Designing a minibinder against phosphoribosyl-AMP cyclohydrolase

The surface this binder covers on bacterial phosphoribosyl-AMP cyclohydrolase runs from an arginine- and tryptophan-bearing patch, across a loop containing a histidine, to a largely hydrophobic stretch near the C-terminus. The binder is 84 residues long, with three helices. All structures and binding effects here are computed, not measured.

Target sequence: MKNTSALAETAALWAAVRFTADGLVPVIAQQHDSGEVLMMAWMNREALEETLVTGKACYWSRSRGRLWRKGESSGQTQKVLALRLDCDGDTILLLVDQTGVACHTGRRSCFFNEVGPTGEITVVSAPLVTPEALYGAEGHSHP

Starting binder: GRELSDEERDRRVARFRAELRRQLDEAERSFRSERQREAVRELAELILGSDLEQMAADEEELARLEREMRAFARDELARIRAAQ

Predicted structure:
């Protein structure tokens, strides 16, 4: 019974999703509460299946040719709260609750380089450690 | 540039992480405030927990990412130090 129900739901997804010729689909990860776009990566079928089964984002690493279980070693995982297909089924949006950072450079989002009107590039990312963490909690926490 | 094997990439990233960890641990000891030292430990856990080795990286791309991560860590340390 459970297997039949899961198979039926999976069948609908596989009919709707459109992989590239290389068997990949682009995936955008968005923080569910802030709306911050965190990163873009790719899934093959196996990665998508693992994401659905575990509820944690699993991507396909094109450079390594294997599954990339985001944050597995560090605990900085992306818990999947919702998975959406775009209107053509050729792009996935993951609404996630991310622990920690998405970017290889250590920033919360990979989208920190902003291109200005004349082509100049500037960094637009929030500090990892907030002023409140450095100042306010000590004054309020100790009677 | 030159594409790295998985083994070469893992070894290089491990070496980079170890060096950056050492630098962050040294920086932590230079702060007087326990709150600041905790902030440096949190920074280190966050930055060093990135999935750096999963990059589609040739040597040049990985070197660039390493430089960017060092620069980011340096900037965050400066912010923590200024918050005395």
């Amino acid at each position: 019974m459970k297997n039949t129900s899961a198979l039926a739901e999976t069948a609908a997804l596989w009919a709707a999703v459109r992989f590239t010729a290389d068997g990949l689909v682009p995936v955008i990860a968005q923080q569910h509460d802030s709306g911050e776009v965190l990163m873009m990566a790719w899934m093959n079928r196996e990665a998508l299946e693992e994401t659905l089964v575990t509820g944690k984002a699993c991507y396909w690493s094109r450079s390594r040719g294997r599954l990339w279980r985001k944050g597995e070693s560090s605990g900085q995982t992306q818990k999947v709260l919702a998975l959406r297909l775009d209107c053509d089924g050729d792009t996935i949006l993951l609404l996630v609750d991310q622990t920690g950072v998405a970017c290889h450079t250590g920033r919360r989002s990979c989208f920190f380089n902003e291109v200005g009107p004349t082509g100049e590039i500037t960094v637009v990312s929030a500090p990892l450690v907030t002023p409140e963490a450095l100042y306010g909690a000590e004054g309020h926490s100790h009677p | 540039g030159r594409e790295l094997s998985d083994e070469e990439r893992d070894r290089r990233v491990a070496r980079f992480r170890a060096e950056l960890r050492r630098q962050l641990d040294e920086a932590e000891r230079s702060f007087r405030s326990e709150r600041q030292r905790e902030a440096v430990r949190e920074l280190a856990e966050l930055i060093l927990g990135s999935d750096l080795e999963q990059m589609a990286a040739d040597e040049e791309e990985l070197a660039r990412l390493e430089r960017e991560m060092r620069a980011f860590a340096r900037d965050e340390l400066a912010r923590i130090r200024a918050a005395q």

Each variant is built on the best design so far and judged against it. Edited residues always belong to the binder.

The first variant combines E53->M and F72->P. Loop residue E53 only grazes target R64, while F72 in helix 3 rests against target G106, R107 and L128. This binder is predicted to fall far short of the starting design, and it has no reliable pose. Proline removes the ring and can break a helix, which may be the cause.

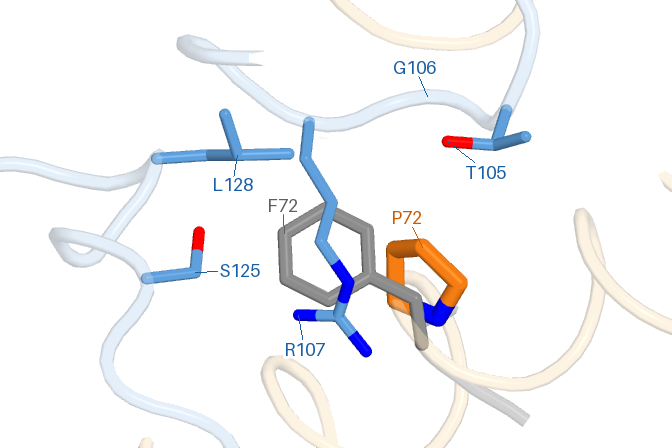
F72->P near target G106, R107 and L128, with the old side chain gray, the new one orange and target residues blue. In every panel, a dashed line is a polar contact in that particular model; the text follows the consensus of the predictions, so the two can differ.

Next, E68->F and F72->I change a helix 3 glutamate that brushes target T105, along with the same phenylalanine. The predicted effect is a large reduction in binding, again without a dependable pose. Isoleucine is hydrophobic but may be a poor substitute for a flat ring, and the bulk added at 68 could also contribute.

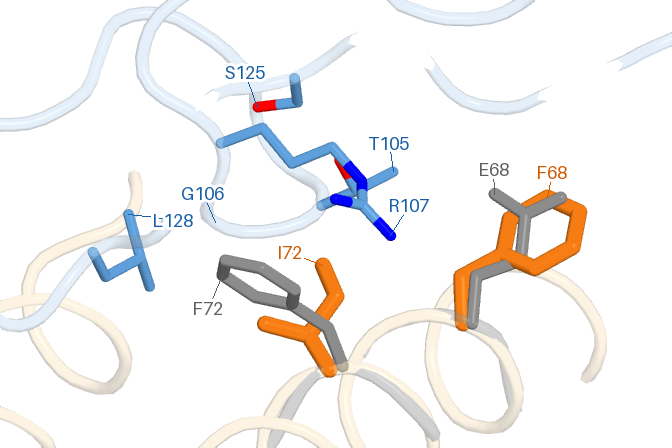
F72->I and E68->F near target T105, G106, R107 and L128.

Another variant pairs F72->P with A83->L, where A83 lies against target L134 and Y135. Predicted affinity drops sharply, and the binder cannot be placed with confidence. Both proline variants fare badly, so proline is the likely culprit and we learn little about L83.

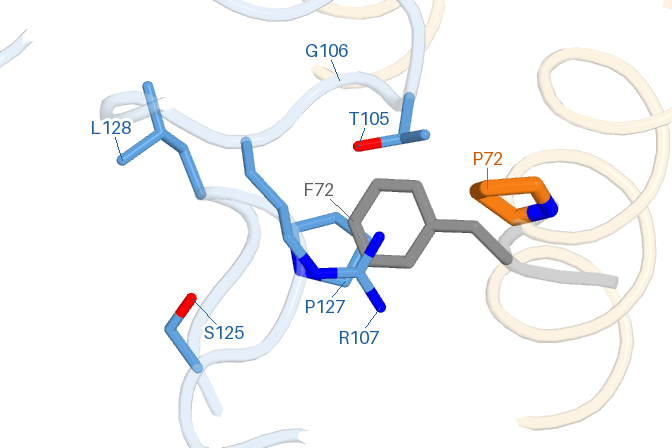
F72->P beside target G106, R107 and L128.

E45->S and M69->Q come together. In helix 2, E45 hydrogen-bonds through its backbone to target Q76; in helix 3, M69 touches target T105. As far as predicted binding goes, the pair is beneficial, and both edits are carried forward. S45 retains the backbone bond, while Q69 stays against T105 and adds a hydrogen bond to the backbone of target H104. An amide suits exposed backbone, though neither edit is tested alone.

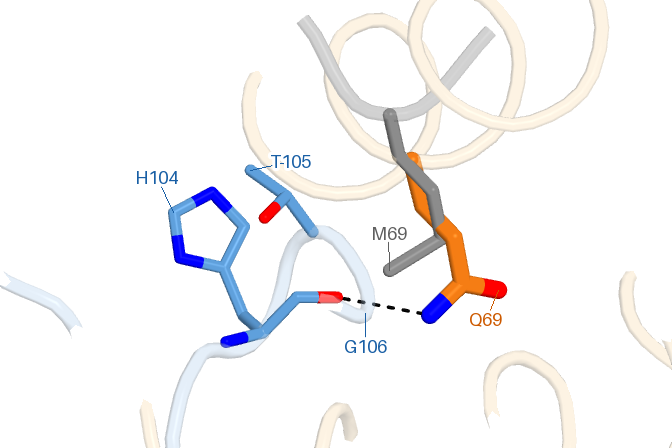
M69->Q beside target H104, T105 and G106.

In the loop after helix 2, the edits are S50->Q and L52->Q. S50 sits against target H104 and bonds to its backbone, while L52 is barely in reach of it. The affinity prediction is a steep decline, with no trustworthy pose. Glutamine may be too long for the serine's place, or the loop may need its leucine.

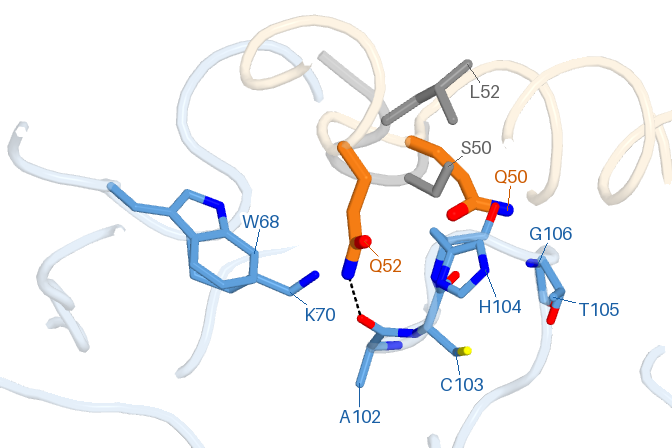
S50->Q and L52->Q near target C103, H104 and T105.

Now take E68->A with F72->M. At this stage E68 hydrogen-bonds to target H104, and F72 covers target T105, G106, R107 and L128. Together, the edits appear in the model to disfavor binding strongly. A68 touches T105 but loses the histidine bond, and M72 reaches only R107 and L128. Either loss could matter.

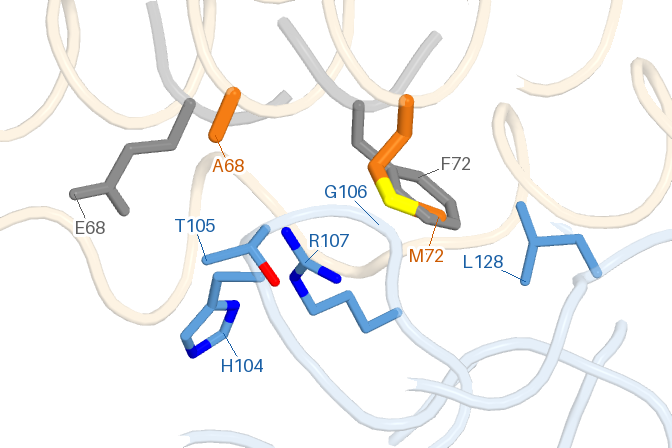
F72->M and E68->A with target H104, T105, G106, R107 and L128.

D51->E lengthens a loop residue that hydrogen-bonds to target W68 and the G71 backbone and forms a salt bridge with target K70. This variant is predicted to bind far less well than the best design so far. E51 keeps all those interactions, so they don't explain the result. Binder A39 and I47 lose contact with target V129 and L128, hinting that the extra length shifts the binder.

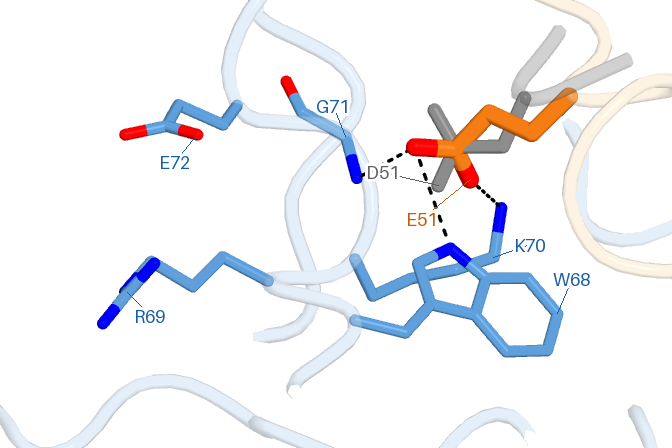
D51->E beside target W68, K70 and G71.

F72->L changes only the ring lying across target T105 to R107 and L128. Its computed effect is a reduction in binding. Leucine keeps the other contacts but loses T105, which suggests that a broad aromatic face covers this patch better than an aliphatic chain.

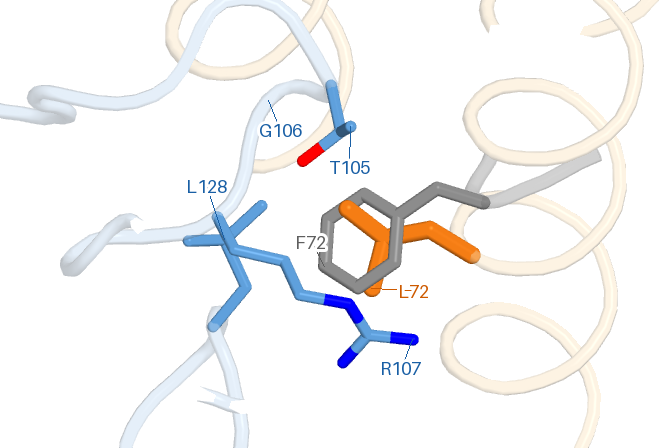
F72->L against target T105, G106, R107 and L128.

L46->V and E68->D shorten a pair of side chains. L46 in helix 2 touches target V101 and L128, with a backbone bond to target Q76, and E68 bonds to target H104. As a result, predicted affinity decreases greatly. V46 keeps the same partners and D68 keeps the bond, but binder I47 and F72 both lose L128. Valine may loosen that hydrophobic cluster, though the edits aren't separated.

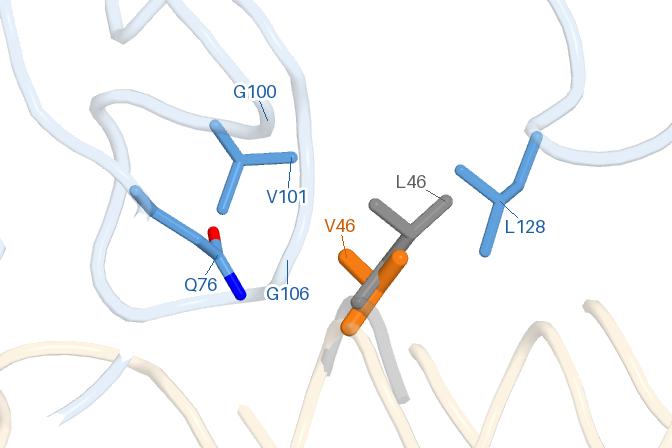
L46->V near target Q76, V101 and L128.

A57->K replaces a small loop residue resting on target S63. In the prediction, this is detrimental to binding. Lysine still touches S63 and finds no new partner. Its positive charge may be unwelcome near target R64, but the contacts don't establish that.

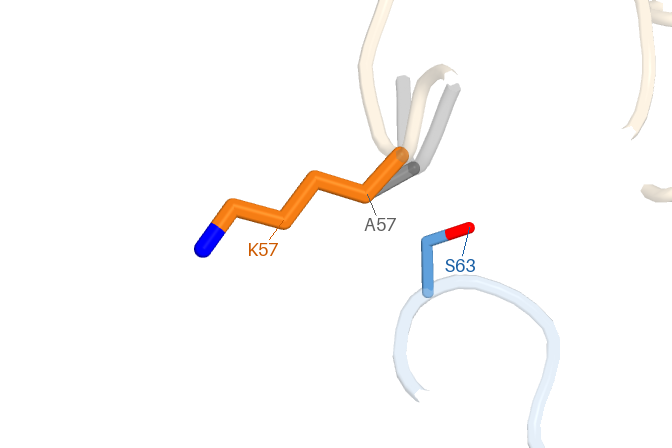
A57->K next to target S63.

Further along helix 3 come E76->D and R79->A. E76 hydrogen-bonds to the backbone of target L128, while R79 bonds to the backbone of target V129 and touches P127. Expected affinity declines. D76 keeps its bond and gains a salt bridge to target R107, but A79 loses the V129 bond, and binder I80 leaves target L134. The new charge pair apparently does not make up for the losses.

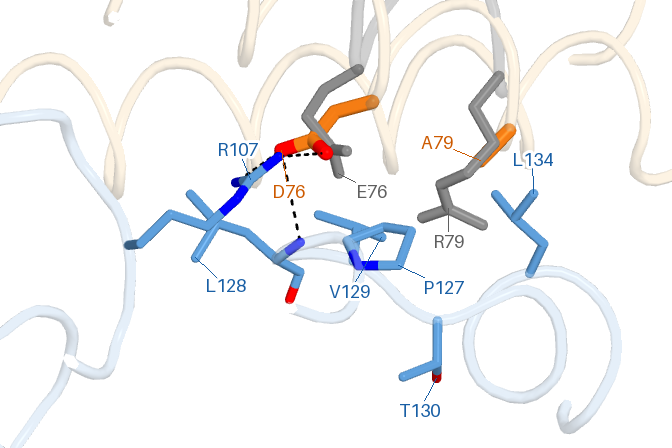
E76->D and R79->A near target R107, P127, L128 and V129.

D6->E is tried with A56->K. D6 in helix 1 forms salt bridges with target R64 and R66, and loop residue A56 skims target S63 and R64. The modelled pair appears to disfavor binding heavily, and no convincing pose emerges. Glutamate preserves the charge, so a lysine beside the arginines is a plausible cause, though the longer acid could also fit poorly.

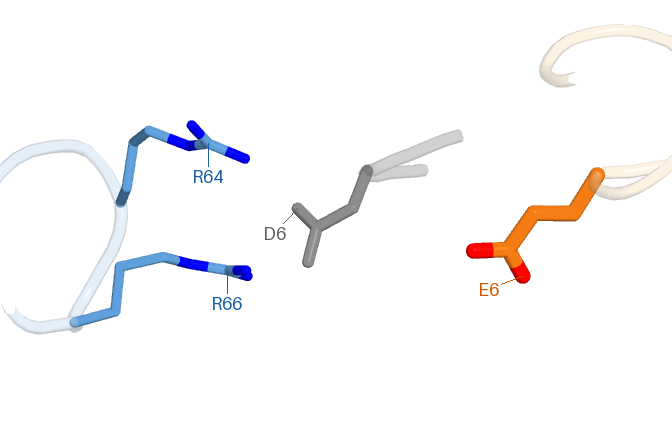
D6->E near target R64 and R66, with the variant laid onto the earlier design's pose.

L46->I and E68->H revisit the leucine against target V101 and L128 and the acid bonded to target H104. This binder is predicted to trail the best design so far by a wide margin, with its placement uncertain. Isoleucine, like valine, branches close to the backbone and may sit badly in helix 2, but the loss of the acid confounds that reading.

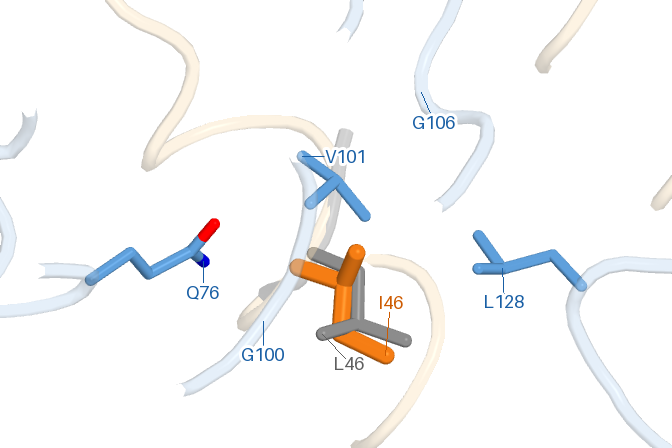
L46->I near target Q76, V101 and L128.

Q54->Y alters a loop residue that leans on target W68 and bonds through its backbone to target S61. The predicted effect is an improvement, and the edit is kept. Y54 retains that bond, adds a backbone bond to target S63, and packs against target S61, R64 and W68. A large ring probably fills the space between tryptophan and arginine better than glutamine does.

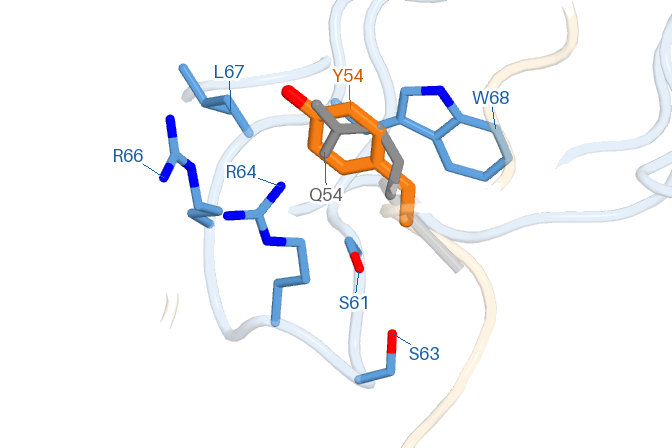
Q54->Y among target S61, S63, R64 and W68.

R9->M comes with E68->D. R9 in helix 1 puts a positive charge against target R64, and E68 bonds to target H104. With these edits, predicted affinity increases, and both are carried forward. M9 still touches R64, which gains hydrogen bonds from the backbones of binder L4, S5 and A56, while D68 both bonds to and packs against H104. Relief of charge repulsion is a plausible reason, although the credit can't be divided. Since D68 is acceptable here, valine looks the likelier problem in the earlier L46->V variant.

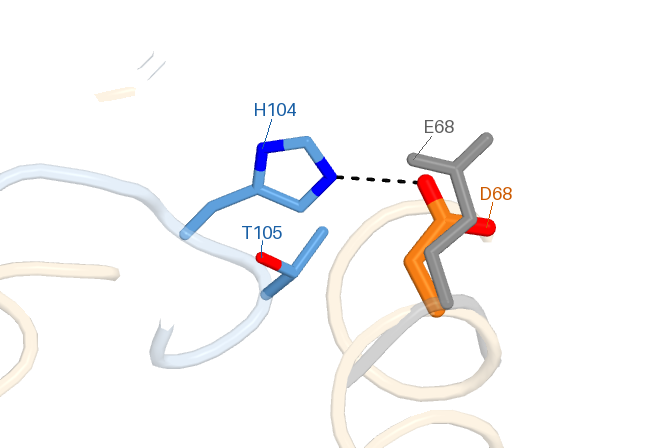
E68->D beside target H104 and T105.

M9->Y and Y54->I change the methionine on target R64 and the tyrosine now lying against target S61, R66 and W68. For predicted binding, the combination is very detrimental. Both new residues keep those partners, but binder S5 loses its bond to R64 and binder D6 no longer packs on R66. Isoleucine may fill the site less well, or Y9 may displace helix 1.

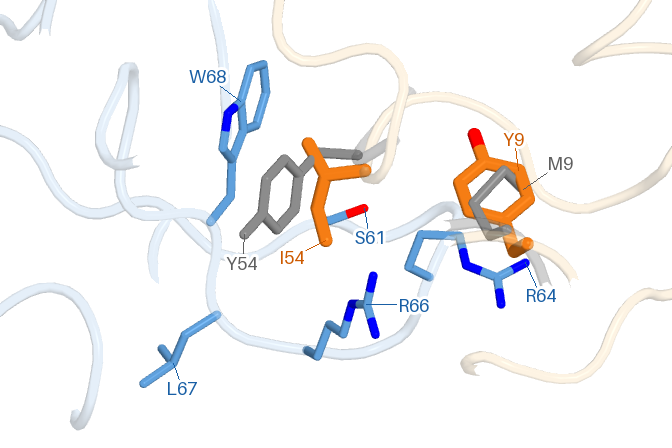
Y54->I and M9->Y near target S61, R64, R66 and W68.

L4->E and D68->Q alter an N-terminal residue whose backbone bonds to target R64, and the aspartate on target H104. The affinity prediction is a decline. E4 makes no lasting contact despite the nearby arginines, while Q68 keeps its hold on H104. The lost backbone bond or the lost charge at 68 could be responsible.

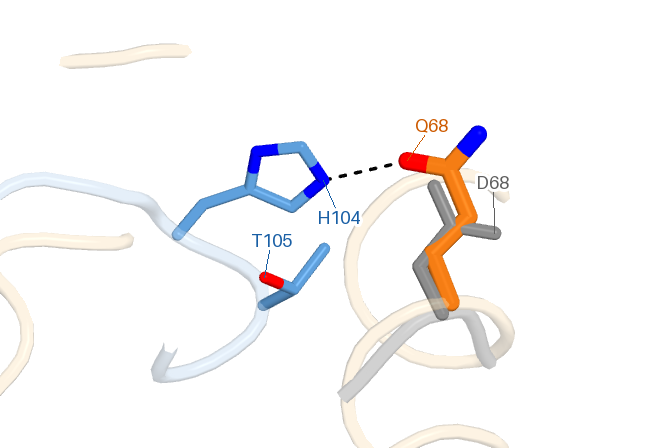
D68->Q beside target H104 and T105.

F72->Y adds a hydroxyl to the ring covering target T105, G106, R107 and L128. On its own, it appears neutral for predicted binding, so phenylalanine stays. Tyrosine keeps the same contacts, supporting the idea that the aromatic ring is what counts.

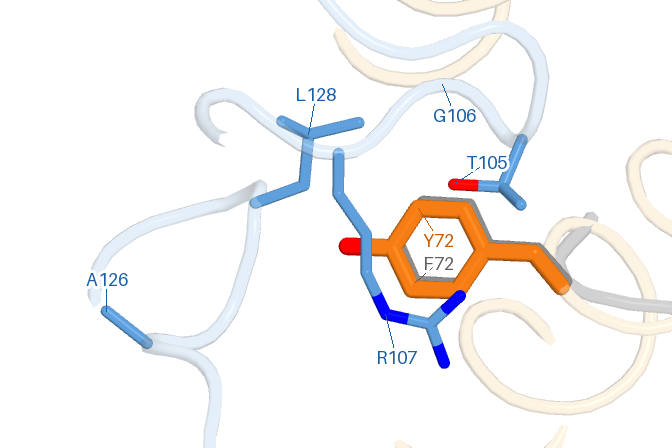
F72->Y against target T105, G106, R107 and L128.

The best design overall carries R9->M, E45->S, Q54->Y, E68->D and M69->Q. It is predicted to bind far better than the starting design, with a confidently modelled interface.

Final binder: GRELSDEEMDRRVARFRAELRRQLDEAERSFRSERQREAVRELASLILGSDLEYMAADEEELARLERDQRAFARDELARIRAAQ

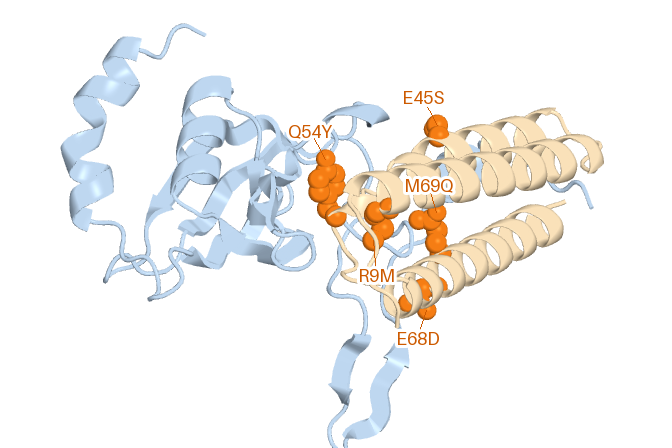
The whole final complex, with the target pale blue, the binder pale orange and side chains that differ from the start as orange spheres.

For this target, the predictions favor an aromatic ring at binder position 72, over target T105 to R107 and L128, tyrosine at 54 against target W68, and aspartate rather than glutamate at 51. Those preferences rest on single edits, as does alanine over lysine at 57.

Paired edits give more tentative support to leucine at binder position 46, serine at 50, and an acid at 68 with glutamine at 69 around target H104. They also favor keeping binder E76 and R79 on the backbone of target L128 and V129, and meeting target R64 and R66 with binder D6 and an uncharged M9. The predictions argue against added positive charge near those arginines, proline or aliphatic side chains at 72, and assuming that a conservative swap is harmless.